# Tuning a nanobody against a FeoA-like domain

The target is a ferrous iron transporter FeoA-like domain-containing protein from unclassified Elusimicrobiota: MTLDQVALEMPVRIVNFTSIDATEVARLSGMGLRTGTTVTKLIATPLQDPVECLVGPQLLALDRRLLRRIQVEAL

The starting binder is a nanobody: QLQLVESGGGLVQAGGSMRLSCAASGFVRIVWMGWHRQAPGKQRELVAKILRGITYYDDSVKGRFTISRDNTKNTVYLQMNSLKVEDTAVYYCAALGLEGDVVSKYWGQGTQVTVSS

A model of the two together, with the target as the first chain:
């Protein structure tokens, strides 16, 4: 299940990344996007991209291409 | 905990305008605030919400309703213009709050809006 498929306001846990090289995974981890972190999608712009997300305690705007590359599980 | 107090509801003629207010108080970080409504015999539905100036509106109210927030007062407003009989509902203020890592949704008691033809 990818993060782009998750409903707004449904908290999920990051389990893996797909089609992302190690350098980019390290960058995402530095932003707080790493395995084990809880993510909740909050609101999308009128164009539905980017999506404002709660990543741990941080508010981050994530584009939909990235949301498709984040594997998640239900809590 | 967070408390939400709505005001501004009542009776209005179709085509008229009304402004709802909701003041939040408490020791919870507010992530977003918004409005839901429940018409007789229907499920409660999202009308509008606002996060850091980013707004969302249900299609049925786009162009007629405007949500805004005054962060200095932790107050959200819903300006409702060109009101229709189908806008008749109980309007509930809602907020998403964060305490540490705990996310919770909070509700007001609701205010009746009645649009007469």
């Amino acid at each position: 299940m990818t993060l782009d498929q998750v409903a707004l306001e449904m908290p999920v846990r990051i389990v893996n990344f797909t089609s992302i090289d190690a350098t980019e995974v390290a960058r995402l981890s530095g932003m707080g996007l790493r395995t084990g972190t809880t993510v909740t999608k909050l609101i999308a712009t009128p164009l539905q991209d980017p999506v404002e997300c709660l990543v741990g305690p941080q508010l981050l705007a994530l584009d939909r291409r990235l949301l498709r590359r984040i594997q998640v599980e239900a809590l | 905990q967070l408390q939400l107090v709505e005001s501004g509801g009542g009776l209005v003629q179709a085509g008229g305008s009304m402004r709802l207010s909701c003041a939040a108080s408490g020791f919870v970080r507010i992530v977003w605030m918004g409005w839901h409504r429940q018409a007789p015999g229907k499920q409660r539905e999202l009308v509008a919400k606002i996060l850091r100036g980013i707004t969302y509106y249900d299609d049925s109210v786009k162009g007629r309703f405007t949500i805004s927030r005054d962060n200095t007062k932790n107050t959200v407003y819903l300006q409702m213009n060109s009101l229709k009989v189908e806008d008749t509902a109980v309007y509930y203020c809602a907020a998403l709050g964060l305490e540490g890592d705990v996310v919770s949704k909070y509700w007001g008691q609701g205010t009746q809006v009645t649009v007469s033809s």

Numbering runs sequentially along each chain, with no antibody scheme. All structures and binding effects here are computed, not measured.

The site is a hydrophobic patch formed by the target's strand residues L42, I43, L54 and L59, alongside its acidic E9 and E52. The binder covers it with L51, R52, I54 and Y56 from CDR2 and L98 from CDR3. Binder W32, K49 and K105 surround target E9, while binder R29 hydrogen-bonds to the backbone of target P57.

## E99D

Does the E99D variant hold on as well as the starting design, our first reference? Yes, about as well, by prediction. Binder E99 has no steady target contact, which may explain the tolerance, though the variant's pose is uncertain. The reference stays.

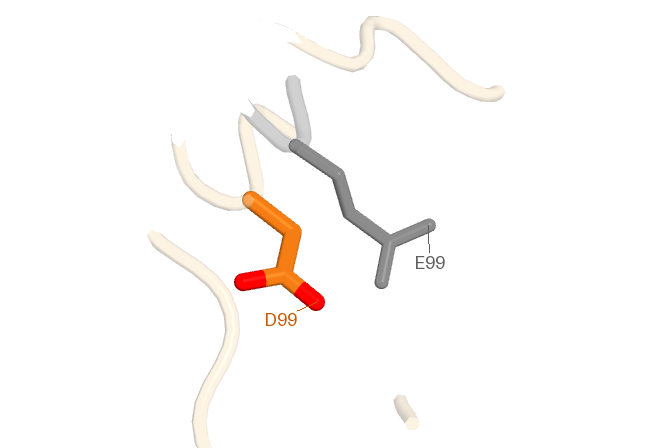
E99D, with the old side chain gray and the new one orange; target residues, blue in other close-ups, are too distant to appear. Only one of the repeated predictions is pictured each time, with dashes for its possible hydrogen bonds; only those that persist from model to model count as bonds in the text.

## I54V+T55I

Is I54V+T55I likely to reinforce the interaction? No, it is predicted to leave things much as they are. The smaller V54 still rests on target I43 and E52 and adds T45, while binder position 55 only grazes target I43 either way. Neither mutation is kept.

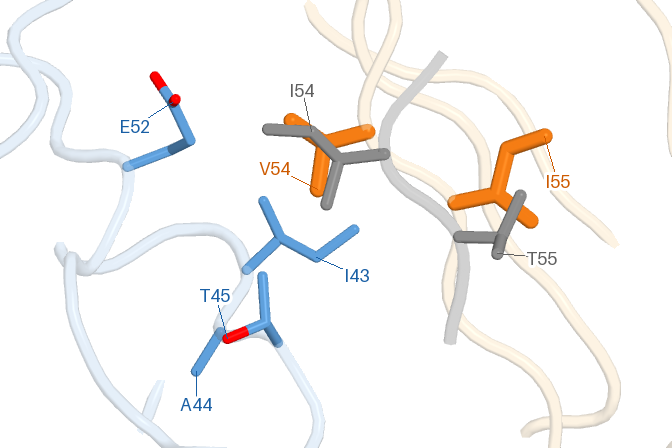
I54V+T55I beside target I43, A44, T45 and E52.

## I54W+V103Y

Is I54W+V103Y affinity-enhancing, affinity-reducing or neutral? The prediction is affinity-reducing, so it is dropped. Binder I54 sits against target I43 and E52, and V103 brushes target L54. The aromatic replacements may be too bulky, but the variant cannot be placed reliably.

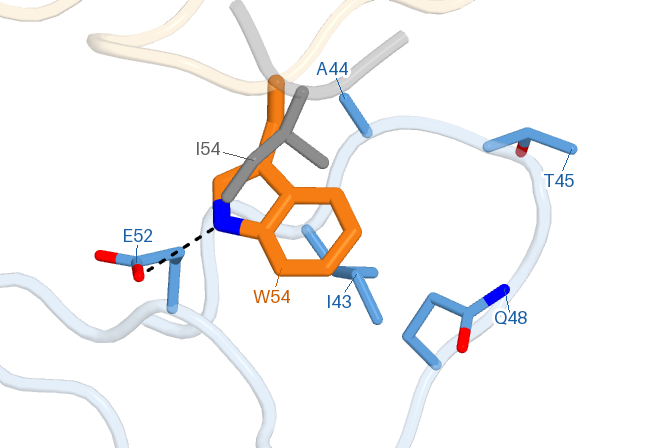
I54W near target I43, T45, Q48 and E52.

## T55V

Is T55V tolerated without loss of affinity? Yes, with predicted affinity about unchanged. Swapping a hydroxyl for a methyl probably matters little at a position that only skims target I43. The starting design remains the reference.

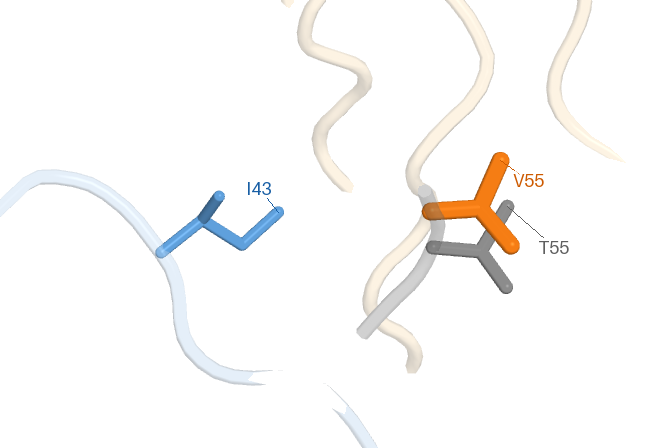
T55V beside target I43.

## Y56D+V103P

Would Y56D+V103P make binding worse or better? Better, as modelled, and it becomes the reference. Binder D56 keeps the tyrosine's contact with target I43, while P103 packs against target L54, which valine only brushed. Proline may also stiffen CDR3.

Elsewhere, binder W32 and L96 settle onto target L42, and binder R52 gains a salt bridge to target E52 as K105 loses its bridge to target E9. Neither mutation can be credited alone.

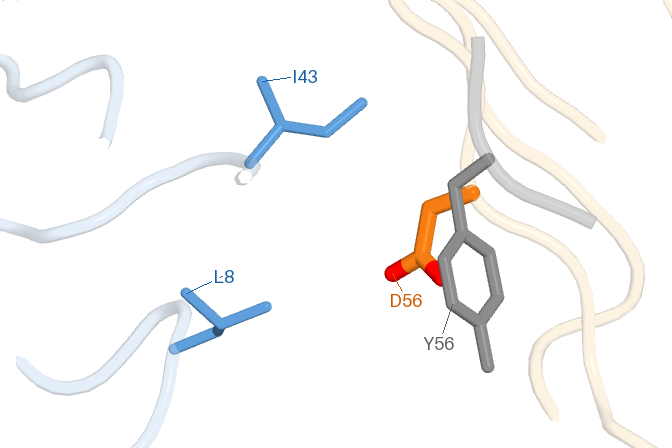
Y56D with target L8 and I43.

## R52E+D56Y

Should R52E+D56Y count as a downgrade? Yes, a predicted downgrade, and it is discarded. Binder position 52 loses its salt bridge to target E52 and most of its contact with target L59, plausibly because two acids now repel. Binder W32 and L96 also leave target L42, although K105 regains its bridge and L98 reaches target P57. The restored tyrosine still meets target I43, and its share in the result is unclear.

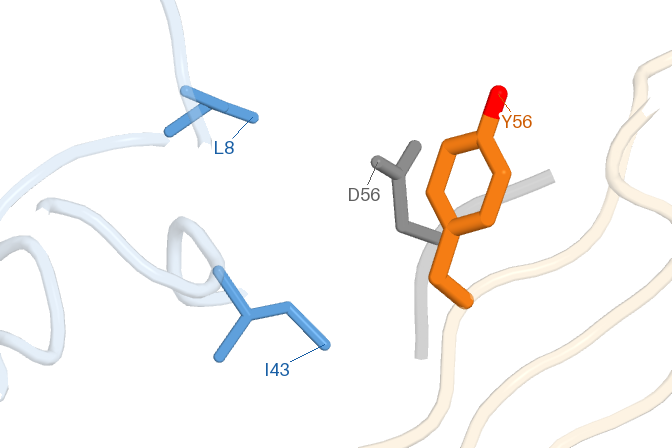
D56Y with target L8 and I43.

## L96V+L98V

Does L96V+L98V hold on as well as the reference? No, it is predicted to hold less well and is not kept. V98 still meets target L54, but V96 seems too short to reach target L42, which binder W32 also loses. New CDR3 contacts with target P11, T40 and G56 apparently do not compensate.

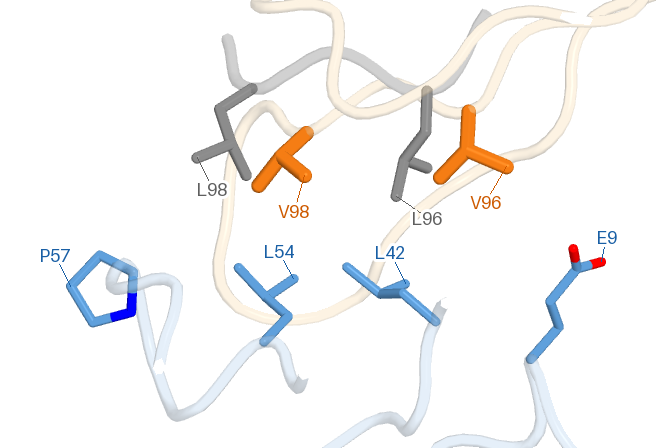
L96V+L98V near target E9, L42, L54 and P57.

## L96F

Is L96F likely to reinforce the interaction? No, it is predicted to undermine it, so leucine stays. Binder L96 lies against target L42, and a rigid ring may not fit these surroundings. With no dependable pose for the variant, that remains a guess.

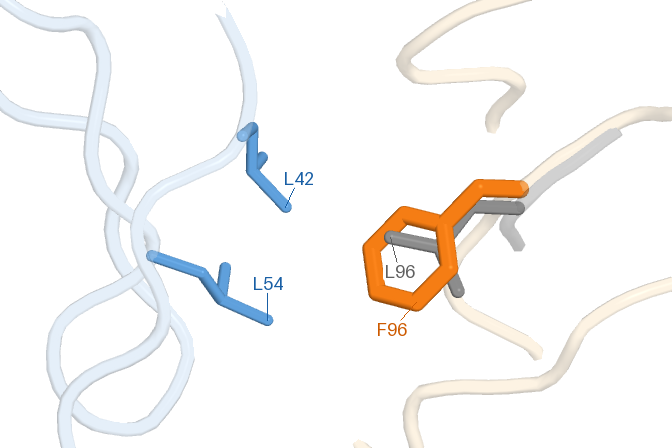
L96F beside target L42 and L54.

## R29Y+L51W

How should we classify R29Y+L51W? As strongly affinity-reducing in the prediction, so it is dropped. It replaces both the arginine that bonds to target P57 and a leucine nestled among target L42, I43 and E52. A lost bond or crowding could be responsible, but no trustworthy pose emerges.

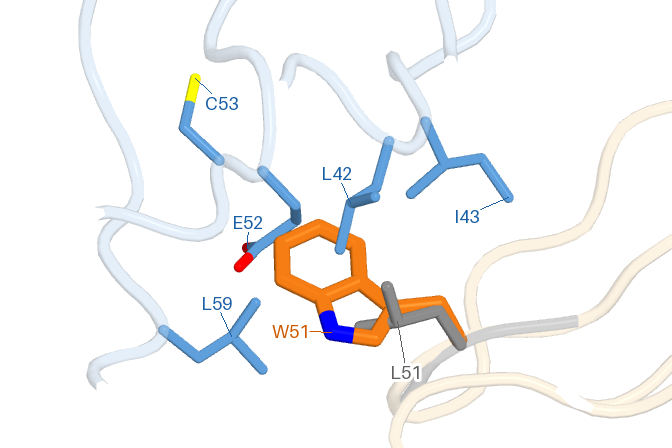
L51W laid onto the reference's pose, among target L42, I43, E52 and L59.

## I54V+T55V

Is I54V+T55V tolerated without loss of affinity? No, predicted affinity falls, and the reference stands. V54 keeps target I43 but loses target E52, while position 55 stays peripheral. Valine kept that E52 contact in the neutral second round, suggesting that the cost of shortening I54 depends on its surroundings.

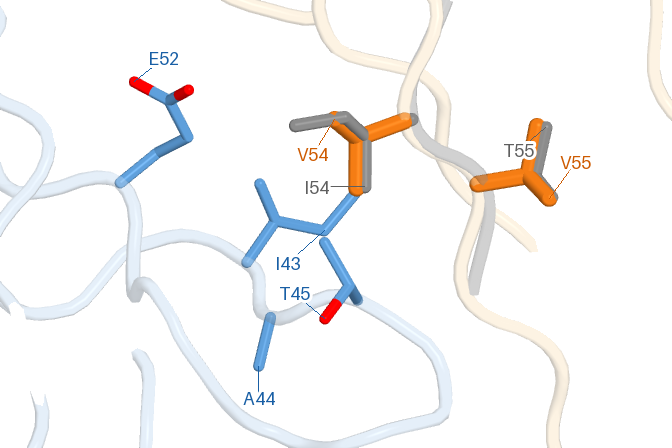
I54V+T55V beside target I43, A44, T45 and E52.

## W32V

Would W32V make binding worse or better? Better, by prediction, and it is carried forward. This CDR1 position gives up its hydrogen bond and packing with target E9 but keeps target L42. Binder V102 and P103 now reach target P11, and V102 also meets target L75.

Removing the large ring may let CDR3 settle differently. The gain comes even though binder R52 loses its salt bridge and L96 leaves target L42.

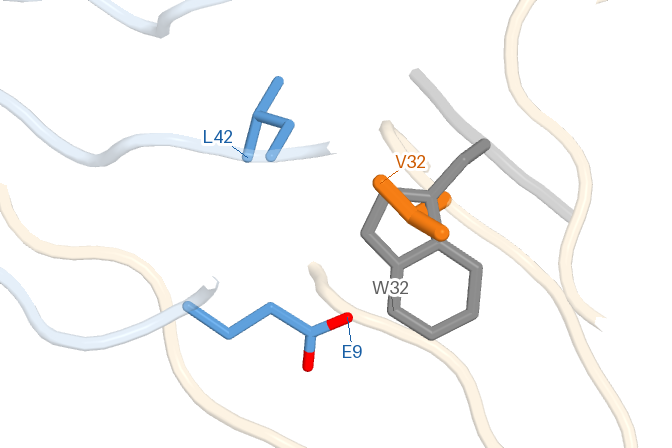
W32V with target E9 and L42.

## E99D with V32 present

Is E99D a downgrade from this reference? No, it is computed to be a lateral move and is not adopted. Neither acid makes a lasting target contact, so length seems unimportant here.

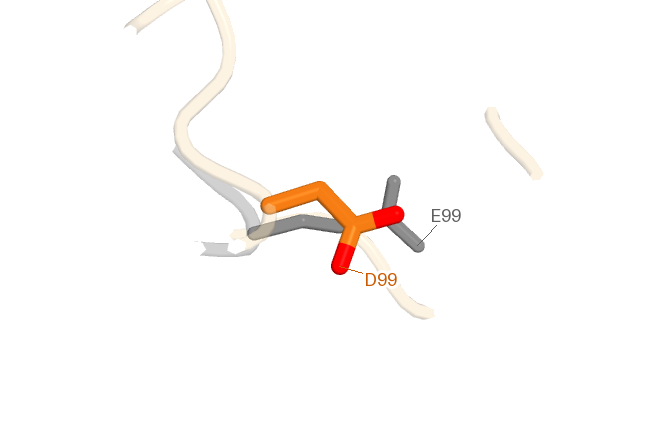
E99D, with no target residue near enough to draw.

## T55V+L96H

Does T55V+L96H hold on as well as before? No, its predicted hold is far weaker, and it is rejected. H96 keeps leucine's packing on target E9, adds a hydrogen bond to it and reaches target L42. However, binder V102 loses target L75, and P103 loses target P11. Since T55V was neutral earlier and remains peripheral, the polar histidine is the likelier cause.

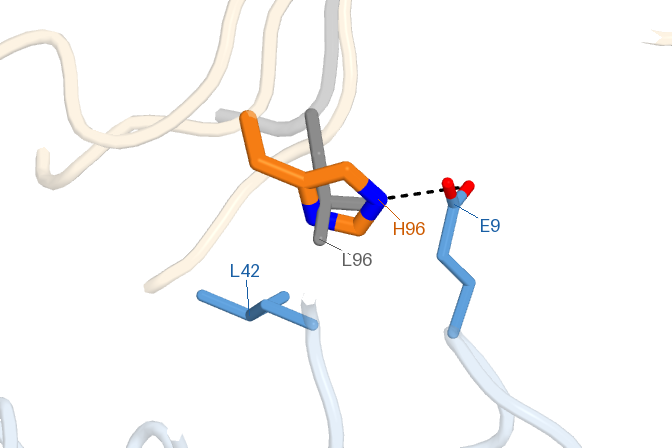
L96H with target E9 and L42.

## L96F+S104R

Is L96F+S104R likely to reinforce the interaction? Yes, the prediction favors it, making it the reference. Where leucine met only target E9, F96 spans target E9, T40 and L42. Binder K105 also packs against target E9, though V102 loses target P11 and L75. Position 104 has no steady contact before or after.

L96F was unfavorable with W32 present, so the smaller V32 may make room for the ring. A contribution from R104 cannot be excluded.

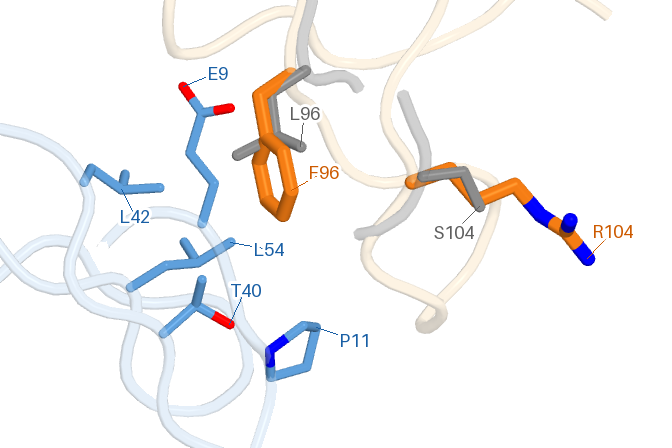
L96F+S104R with target E9, P11, T40, L42 and L54.

## R29S+L51A

Does R29S+L51A enhance affinity, reduce it or leave it alone? It sharply reduces predicted affinity and is dropped. S29 loses the bond to the backbone of target P57. Binder L51 covered target L42, I43 and L59, whereas alanine hardly reaches I43. Both replacements look too short, though their effects cannot be separated.

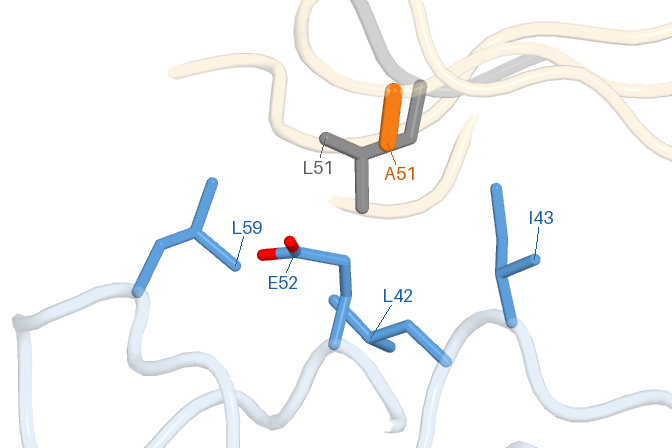
L51A among target L42, I43, E52 and L59.

## V32W+F96L

Is V32W+F96L tolerated? No, the predicted loss of affinity is large, so V32 and F96 stay. W32 regains its hydrogen bond to target E9, but L96 keeps only target L42, and binder P103 trades target P11 for L54. R104 is still present, which suggests that the V32 and F96 pair carries much of the recent gain.

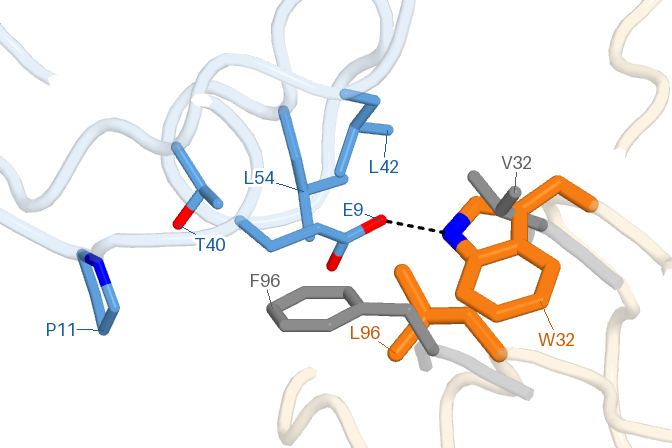
V32W+F96L with target E9, P11, T40, L42 and L54.

## I54W+F96K

Would I54W+F96K make binding worse or better? Far worse, as modelled, and it is discarded. Lysine might pair with target E9, but it removes the ring covering target T40 and L42, while tryptophan may crowd target I43 and E52. The pose is too uncertain to confirm either idea.

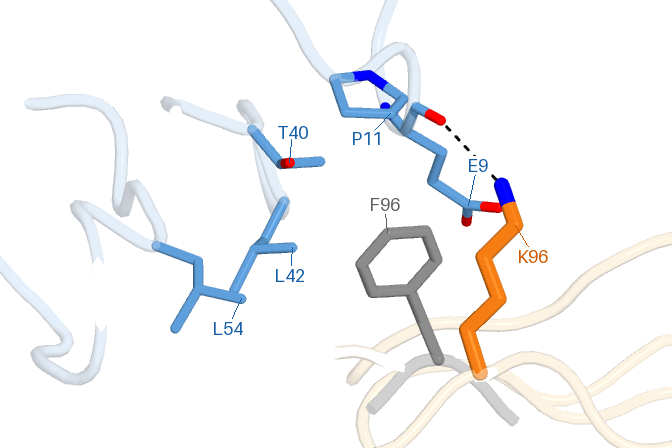
F96K with target E9, P11, T40, L42 and L54.

## R29G+F96Y

Should R29G+F96Y count as a downgrade? Yes, a steep one by prediction, and the reference is retained. Y96 touches the same target residues as phenylalanine, but G29 loses the bond to target P57, and binder K105 stops packing against target E9. The missing arginine is a plausible cause, although a looser CDR1 or the added hydroxyl could contribute.

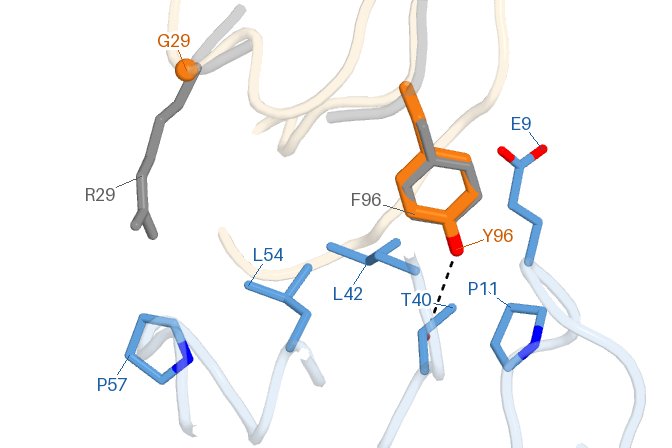
R29G+F96Y with target E9, T40, L42 and P57.

## The design with W32V+Y56D+L96F+V103P+S104R

The best design overall carries these five mutations: QLQLVESGGGLVQAGGSMRLSCAASGFVRIVVMGWHRQAPGKQRELVAKILRGITDYDDSVKGRFTISRDNTKNTVYLQMNSLKVEDTAVYYCAAFGLEGDVPRKYWGQGTQVTVSS

It is predicted to bind far better than the start, with moderate confidence in the modelled interface.

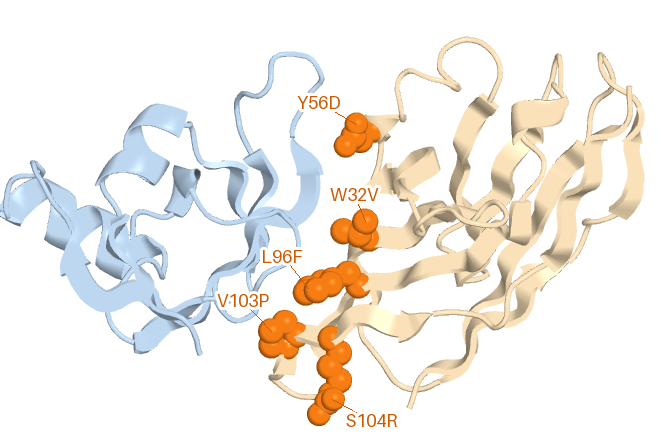
The final complex, with the target pale blue, the binder pale orange and the mutated side chains as orange spheres.

## What this target wants from a binder

The predictions favor well-fitted hydrophobic cover over target L42 and I43. On the binder, that means a small V32 paired with an aromatic F96, and medium aliphatic side chains at L51 and I54. Binder L98 covers target L54. D56 and P103, favored as a pair, meet target I43 and P11 respectively.

Around that core, the favored design keeps long, basic side chains: R29 bonds to the backbone of target P57, K49 and K105 form salt bridges with target E9, and R52 lies on target L59. The two lysines are never varied, so their value is inferred from contacts alone. Conservative changes at binder positions 55 and 99 offer little.

The predictions disfavor variants with tryptophan at binder position 51 or 54, alanine at 51, an acid at 52, a replacement for R29, or a short or polar residue at 96. Most of those warnings come from paired mutations, so individual blame is tentative. An extra hydrogen bond to target E9 does not ensure better predicted binding, and how neighboring side chains fit together appears to matter more.